Scientist: The target is an anti-sigma factor antagonist from Micromonosporaceae.

Target sequence: MTSINGRWSHRICRDGATATVALSGELDMTADPALTALLTAELDHPGTEEVRADLHAVTFIDSWTISTLVRTYRAAHAGGRRFVVTQPHGHVRRVLDVAGVLATLTAPPA

Starting binder: MSIEEMIKEFAENSEEKAELANELMRMLKEGFSERKVRSLLQFLDEVSQIPGYDYDKFREYIRYIKSQ

All structures and binding changes here are computed predictions rather than measurements.

What happens when the binder takes Q42E, F43G and E46Y together?

Colleague: Predicted binding is much weaker, with no reliable placement for the binder. In the starting design, Gln42 lies against the target's Trp64 and Ser67, Phe43 covers its Ile66, Ser67, Ala99 and Val101, and Glu46 forms salt bridges with its Arg71 and Arg74. Any of these swaps could be responsible.

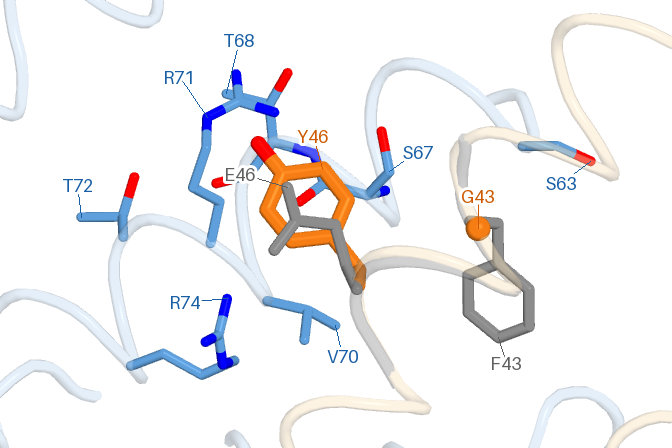
E46Y and F43G laid onto the earlier pose near the target's Ser67, Arg71 and Arg74, with old side chains gray, new ones orange and target residues blue. Dashes in these pictures mark polar contacts in a single prediction; only those that persist from model to model count as bonds in the text.

Scientist: And E46Y alone?

Colleague: That is predicted to be very harmful too. Tyrosine still touches the target's Ser67, Val70 and Arg71, but a hydrogen bond to Arg71 replaces the salt bridges. The binder's Ser39 also leaves the target's Ser63 and Trp64, so the bulky ring may be shifting helix 3.

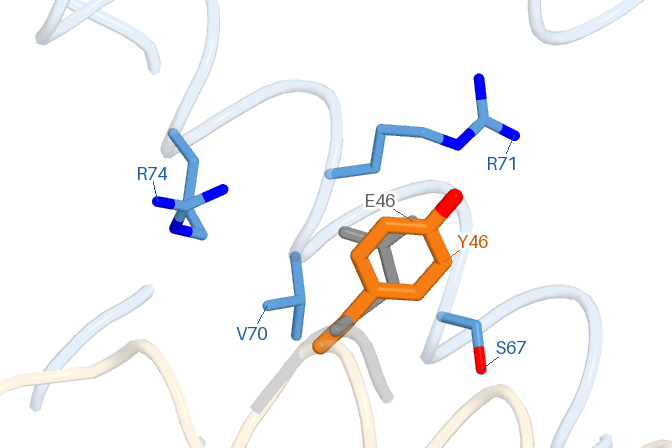
E46Y beside the target's Ser67, Val70, Arg71 and Arg74.

Scientist: What about Q49E, further along that helix?

Colleague: Predicted binding is about the same. Gln49 hydrogen-bonds to the target's Arg74, while glutamate keeps only side-chain contact. Despite the opposite charges, no salt bridge appears.

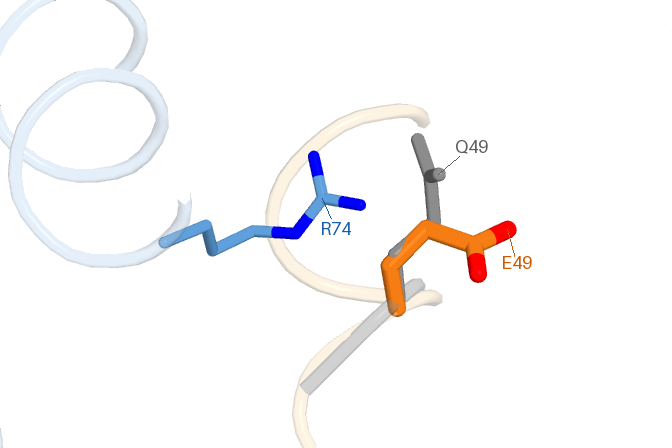
Q49E with the target's Arg74.

Scientist: How does a variant with S39L, Y53M and K57Y fare?

Colleague: Its predicted binding is far weaker. Leu39 loses the target's Ser63. Methionine in the binder's loop cannot make Tyr53's hydrogen bond to the backbone of target Ala99, and only grazes the surface. Tyr57 touches the target's Gly100, as lysine did. The binder's Phe43 also loses contacts, so the damage may be shared.

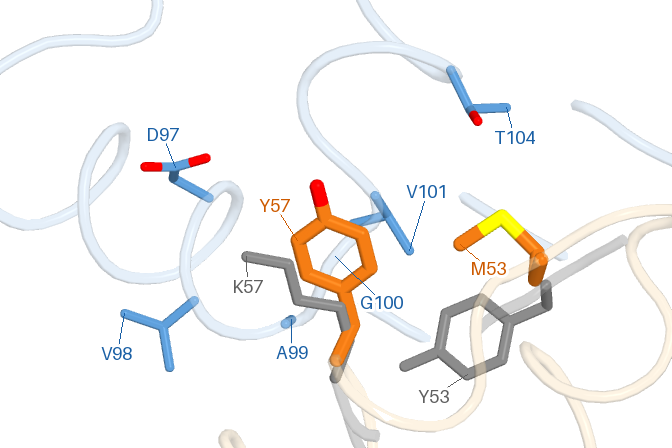
K57Y and Y53M near the target's Ala99, Gly100, Val101 and Thr104.

Scientist: What does S39L do by itself?

Colleague: It is predicted to be harmful, though less so. Serine touches the target's Ser63 and Trp64, leucine only Trp64. The binder's Phe43 and Glu46 both slip off target Ser67, and a new salt bridge from binder Lys57 to target Asp97 doesn't compensate. I infer that leucine is too large here.

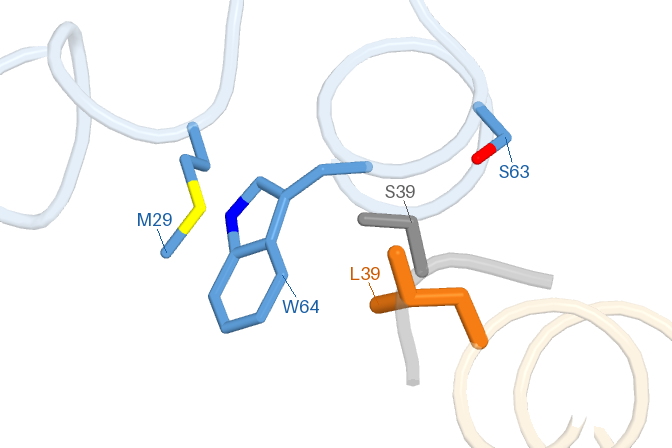
S39L near the target's Met29, Ser63 and Trp64.

Scientist: Suppose we combine E46A, Y61R and Y64F.

Colleague: Predicted binding is much weaker, and the complex is too uncertain to interpret. Alanine cannot make Glu46's salt bridges. On helix 4, Tyr61 had hydrogen-bonded to the target's Ser63 and covered its Val95, Val98 and Ala99, an unpromising patch for charged arginine. Tyr64 had rested on the same valines. The effects can't be separated.

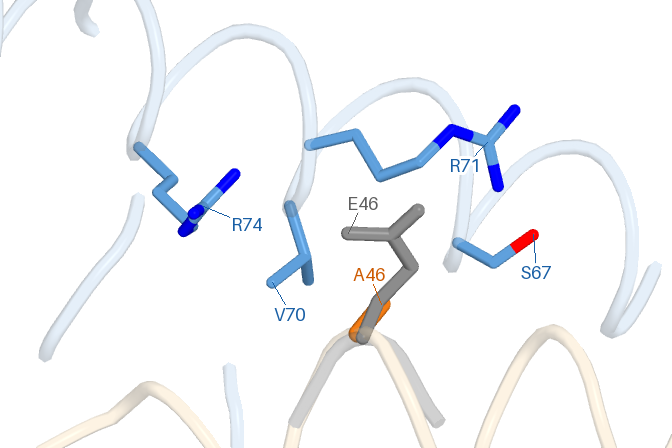
E46A facing the target's Ser67, Val70, Arg71 and Arg74.

Scientist: And E46Q?

Colleague: Predicted binding is stronger, and this variant becomes the incumbent. Glutamine keeps glutamate's contacts with the target's Ser67, Val70 and Arg71, trading the salt bridges for a hydrogen bond to Arg74. The binder's Glu60 also reaches target Val98. Perhaps a neutral group of the same size is easier to bury beside Val70. Negative charge appears unnecessary.

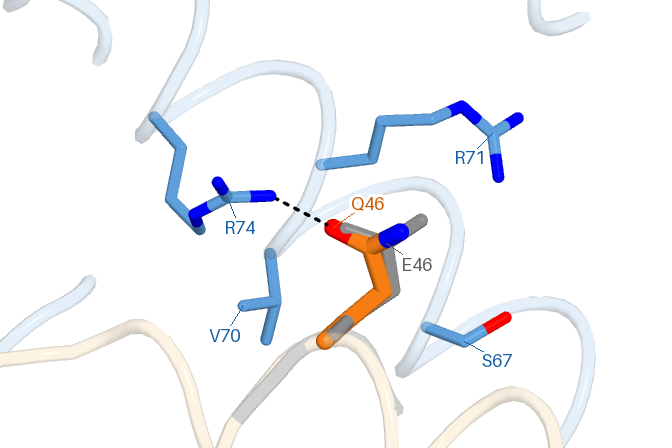
E46Q with the target's Ser67, Val70, Arg71 and Arg74.

Scientist: With Gln46 in place, what does F43P do?

Colleague: It is predicted to be harmful. Phenylalanine covers the target's nonpolar Ile66, Ala99 and Val101, whereas proline reaches only Ser67. Proline also lacks the backbone hydrogen that a helix relies on, so lost burial and distortion could both contribute.

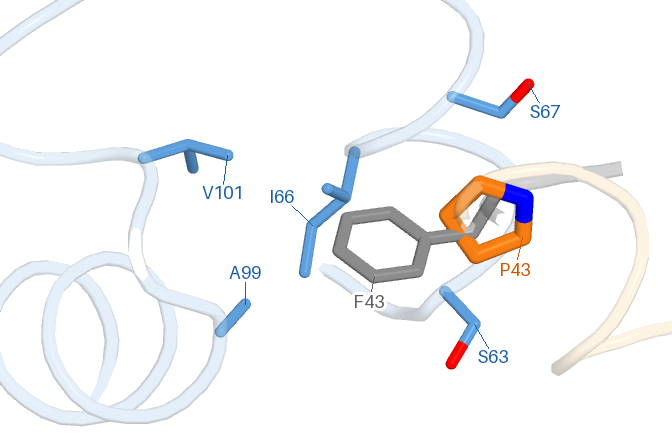
F43P near the target's Ile66, Ser67, Ala99 and Val101.

Scientist: What about F43W, Q46N and E60L?

Colleague: Predicted binding is far weaker, and no dependable arrangement emerges. Tryptophan may crowd Phe43's site, asparagine may fall short of the target's Arg74, and leucine alters the contact with its Val98. Those are only possibilities.

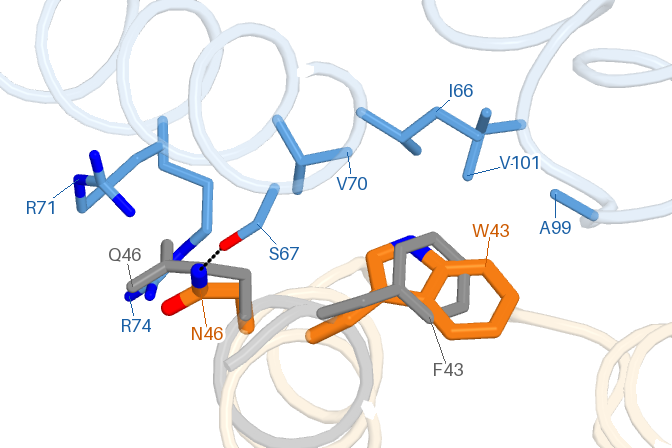
F43W and Q46N near the target's Ile66, Val70, Arg74 and Val101.

Scientist: And Q42F, F43I and Y61N?

Colleague: The set is predicted to be very harmful, leaving the binder's position unresolved. It puts a ring where Gln42 met the target's Trp64 and Ser67, and removes the rings of Phe43 and Tyr61, which both touched its Ala99. Poorer nonpolar coverage is a plausible cause.

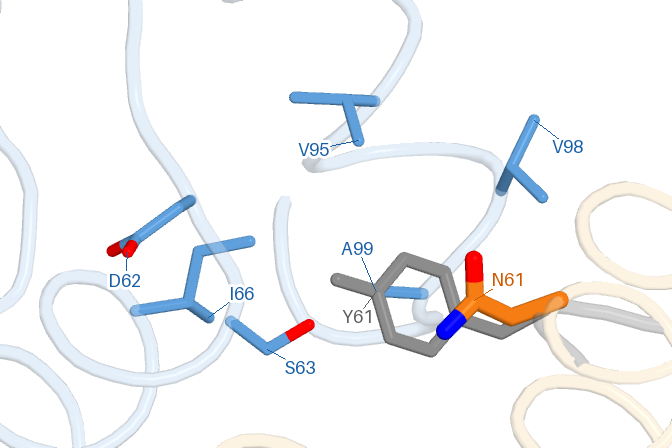
Y61N laid onto the earlier pose, near the target's Ser63, Val98 and Ala99.

Scientist: How about R38Q, S39G and K57I?

Colleague: Together they are predicted to be helpful, giving a new incumbent. Arg38 only brushed the target's Trp64, while glutamine settles against both Trp64 and Met29. Gly39 makes lighter contact than serine with target Ser63 and Trp64, and Ile57 merely skims the Gly100 that lysine touched. Glycine may make room for Gln38 to approach, but no swap earns the credit alone.

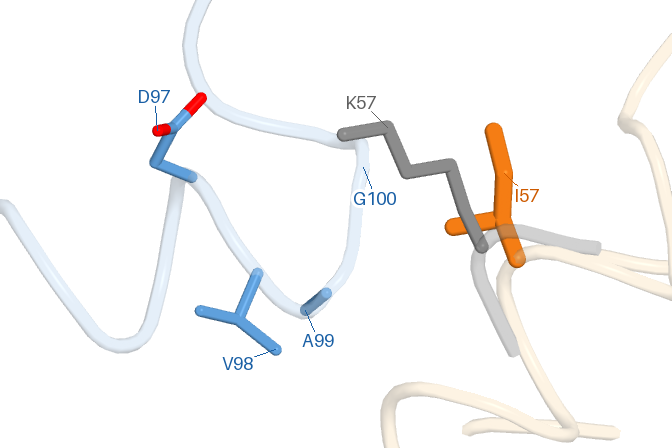
K57I near the target's Val98, Ala99 and Gly100.

Scientist: Carrying those forward, what does Q49E do now?

Colleague: It is predicted to be harmless, with no gain. Again the hydrogen bond to the target's Arg74 goes and the contact stays, suggesting that this bond contributes little.

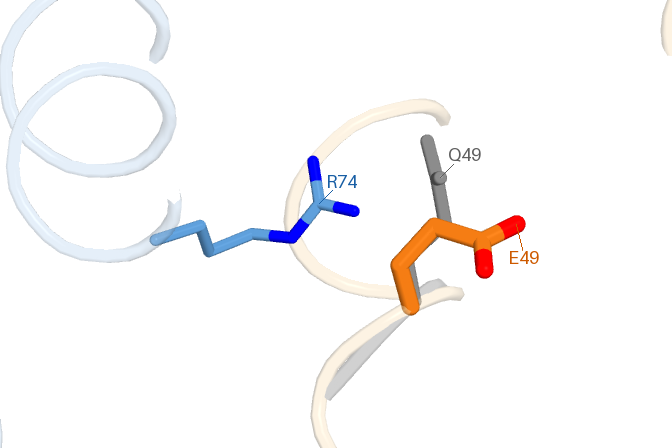
Q49E beside the target's Arg74.

Scientist: What if the swaps are R35V, Y53Q and Y61R?

Colleague: Predicted binding is much weaker, without a trustworthy structure. Arg35 had a salt bridge to the target's Asp28, though it sat near the like-charged Arg7. The tyrosines had hydrogen-bonded to the target's Ala99 backbone and Ser63. All these positions change at once, so the cause stays open.

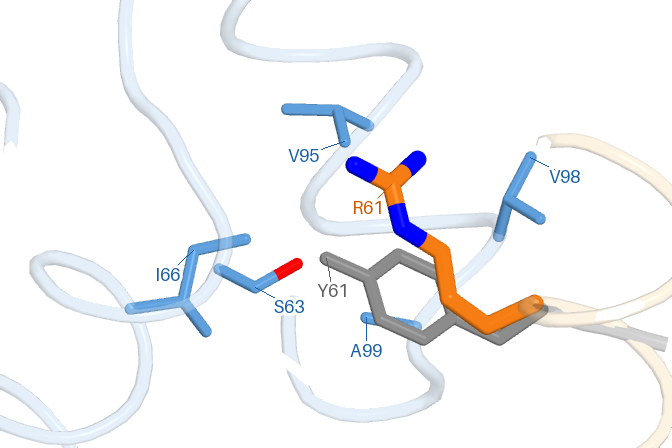
Y61R laid onto the earlier pose, near the target's Ser63, Val98 and Ala99.

Scientist: And L40I, Q49E and Y64K?

Colleague: That combination is predicted to be very harmful, and its binding mode is unclear. Q49E was neutral alone, which points toward the others. Lysine brings charge to where Tyr64 covered the target's Val95 and Val98. Leu40 hardly met the target's Ser63, but branched isoleucine could disturb the binder's own helix.

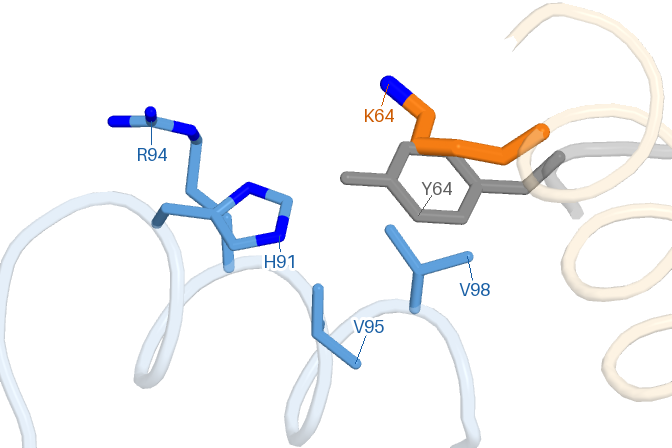
Y64K near the target's His91, Arg94, Val95 and Val98.

Scientist: What comes of R35V, F43M and E60D?

Colleague: Predicted binding is essentially unchanged, so the incumbent stays. Val35 gives up the salt bridge to the target's Asp28 and the repulsion from its Arg7, keeping Met29 and adding a backbone hydrogen bond to Trp64. Met43 loses the target's Val101 but retains Ile66 and Ala99 and adds Ser63 and Ser67. Asp60, like glutamate, stays marginal. Flexible, nonpolar methionine seems an adequate substitute in this combination.

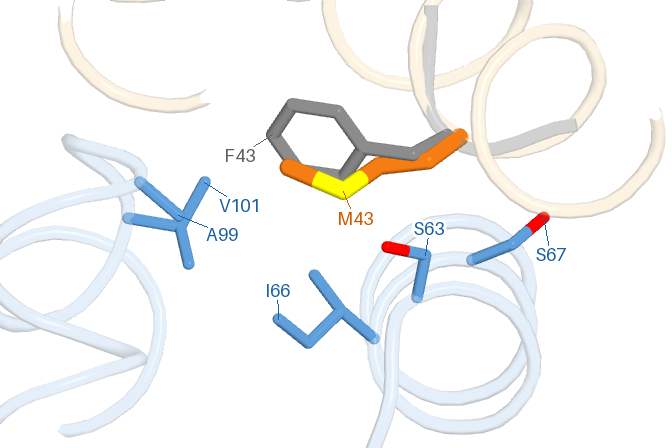
F43M among the target's Ser63, Ile66, Ser67, Ala99 and Val101.

Scientist: And Y64F alone?

Colleague: The swap is predicted to be harmless, but no improvement. Phenylalanine keeps tyrosine's contacts with the target's Val95 and Val98 and adds Arg94. The hydroxyl looks dispensable.

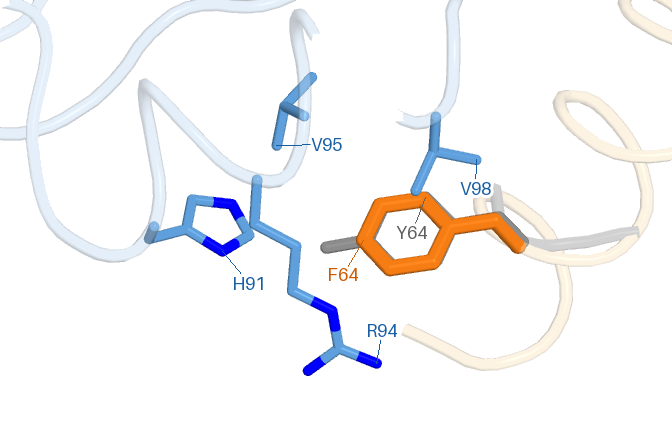
Y64F with the target's Arg94, Val95 and Val98.

Scientist: What does G39W do?

Colleague: Predicted binding is far weaker, and the binder finds no convincing seat. Glycine sits just off the target's Ser63 and Trp64, where tryptophan probably cannot fit. That agrees with the leucine result.

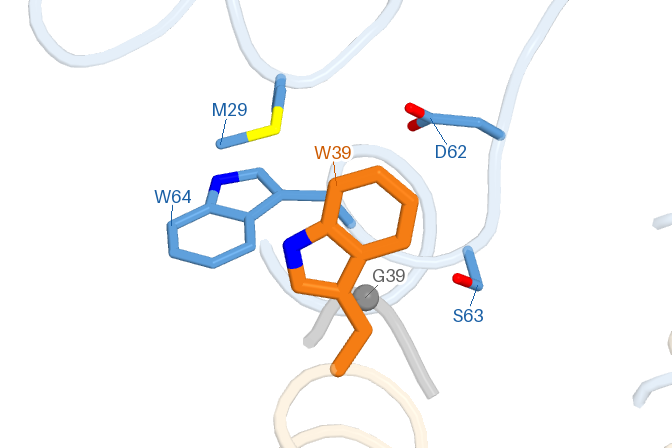
G39W near the target's Met29, Ser63 and Trp64.

Scientist: And Y61L?

Colleague: It is predicted to be very harmful. Leucine still touches the target's Val98 and Ala99, but loses both the contact and the hydrogen bond with Ser63. Nonpolar bulk apparently isn't enough without tyrosine's reach and polar tip.

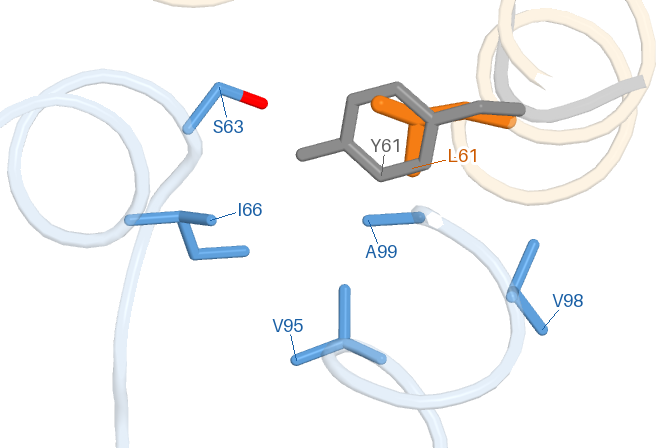
Y61L near the target's Ser63, Val98 and Ala99.

Scientist: What about R35D, Q42N and Y61H?

Colleague: Predicted binding is much weaker. His61 preserves the hydrogen bond to the target's Ser63 but loses Val98. Asp35 cannot pair with the target's Asp28, and the shorter Asn42 only brushes its Trp64. The blame may be shared, but that hydrogen bond alone doesn't rescue the variant.

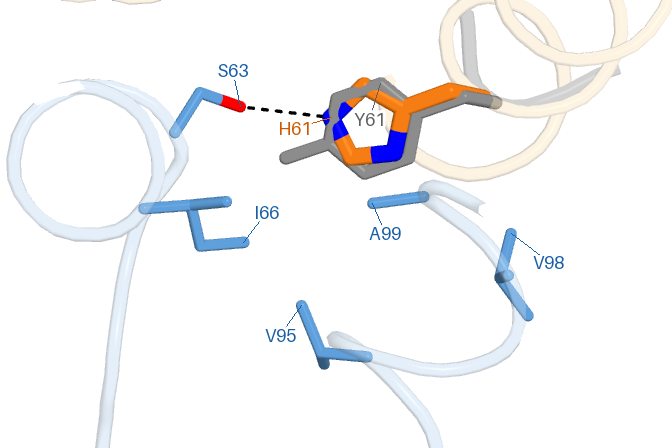
Y61H near the target's Ser63, Val98 and Ala99.

Scientist: Which design is best overall?

Colleague: The incumbent with E46Q, R38Q, S39G and K57I. Its predicted binding is much stronger than the starting design's, and its interface is modelled with confidence.

Final binder: MSIEEMIKEFAENSEEKAELANELMRMLKEGFSERKVQGLLQFLDQVSQIPGYDYDIFREYIRYIKSQ

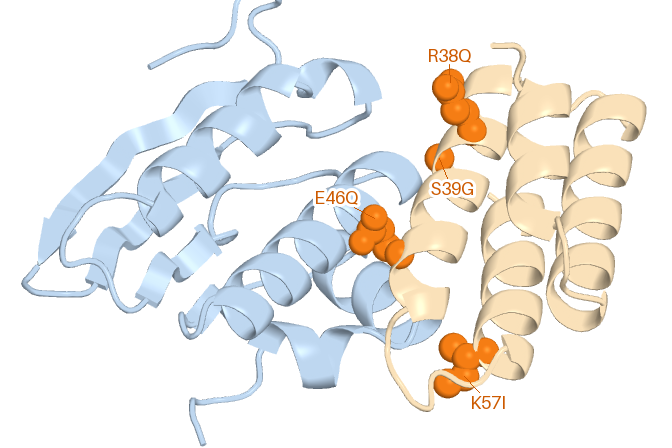
The final complex, with the target pale blue, the binder pale orange and side chains that differ from the start as orange spheres.

Scientist: So what does this target want from a binder?

Colleague: The predictions favor nonpolar coverage with well-placed polar groups. Binder position 43 needs a sizeable hydrophobic side chain, phenylalanine or possibly methionine, over the target's Ile66 and Ala99. Position 61 favors tyrosine, spanning the target's Ser63, Val98 and Ala99, and position 64 accepts tyrosine or phenylalanine against its Val95 and Val98.

Position 46 favors glutamine beside the target's Val70, Arg71 and Arg74. Position 39 should stay small, and glycine does well there in company with Gln38 and Ile57. The best design also keeps Gln42 against the target's Trp64 and Tyr53 bonded to its Ala99 backbone, though neither is tested alone.

The predictions argue against bulk at binder position 39, proline at 43, tyrosine at 46 and leucine at 61. Negative charge facing the target's arginines, at 46 or 49, brings no predicted advantage over glutamine.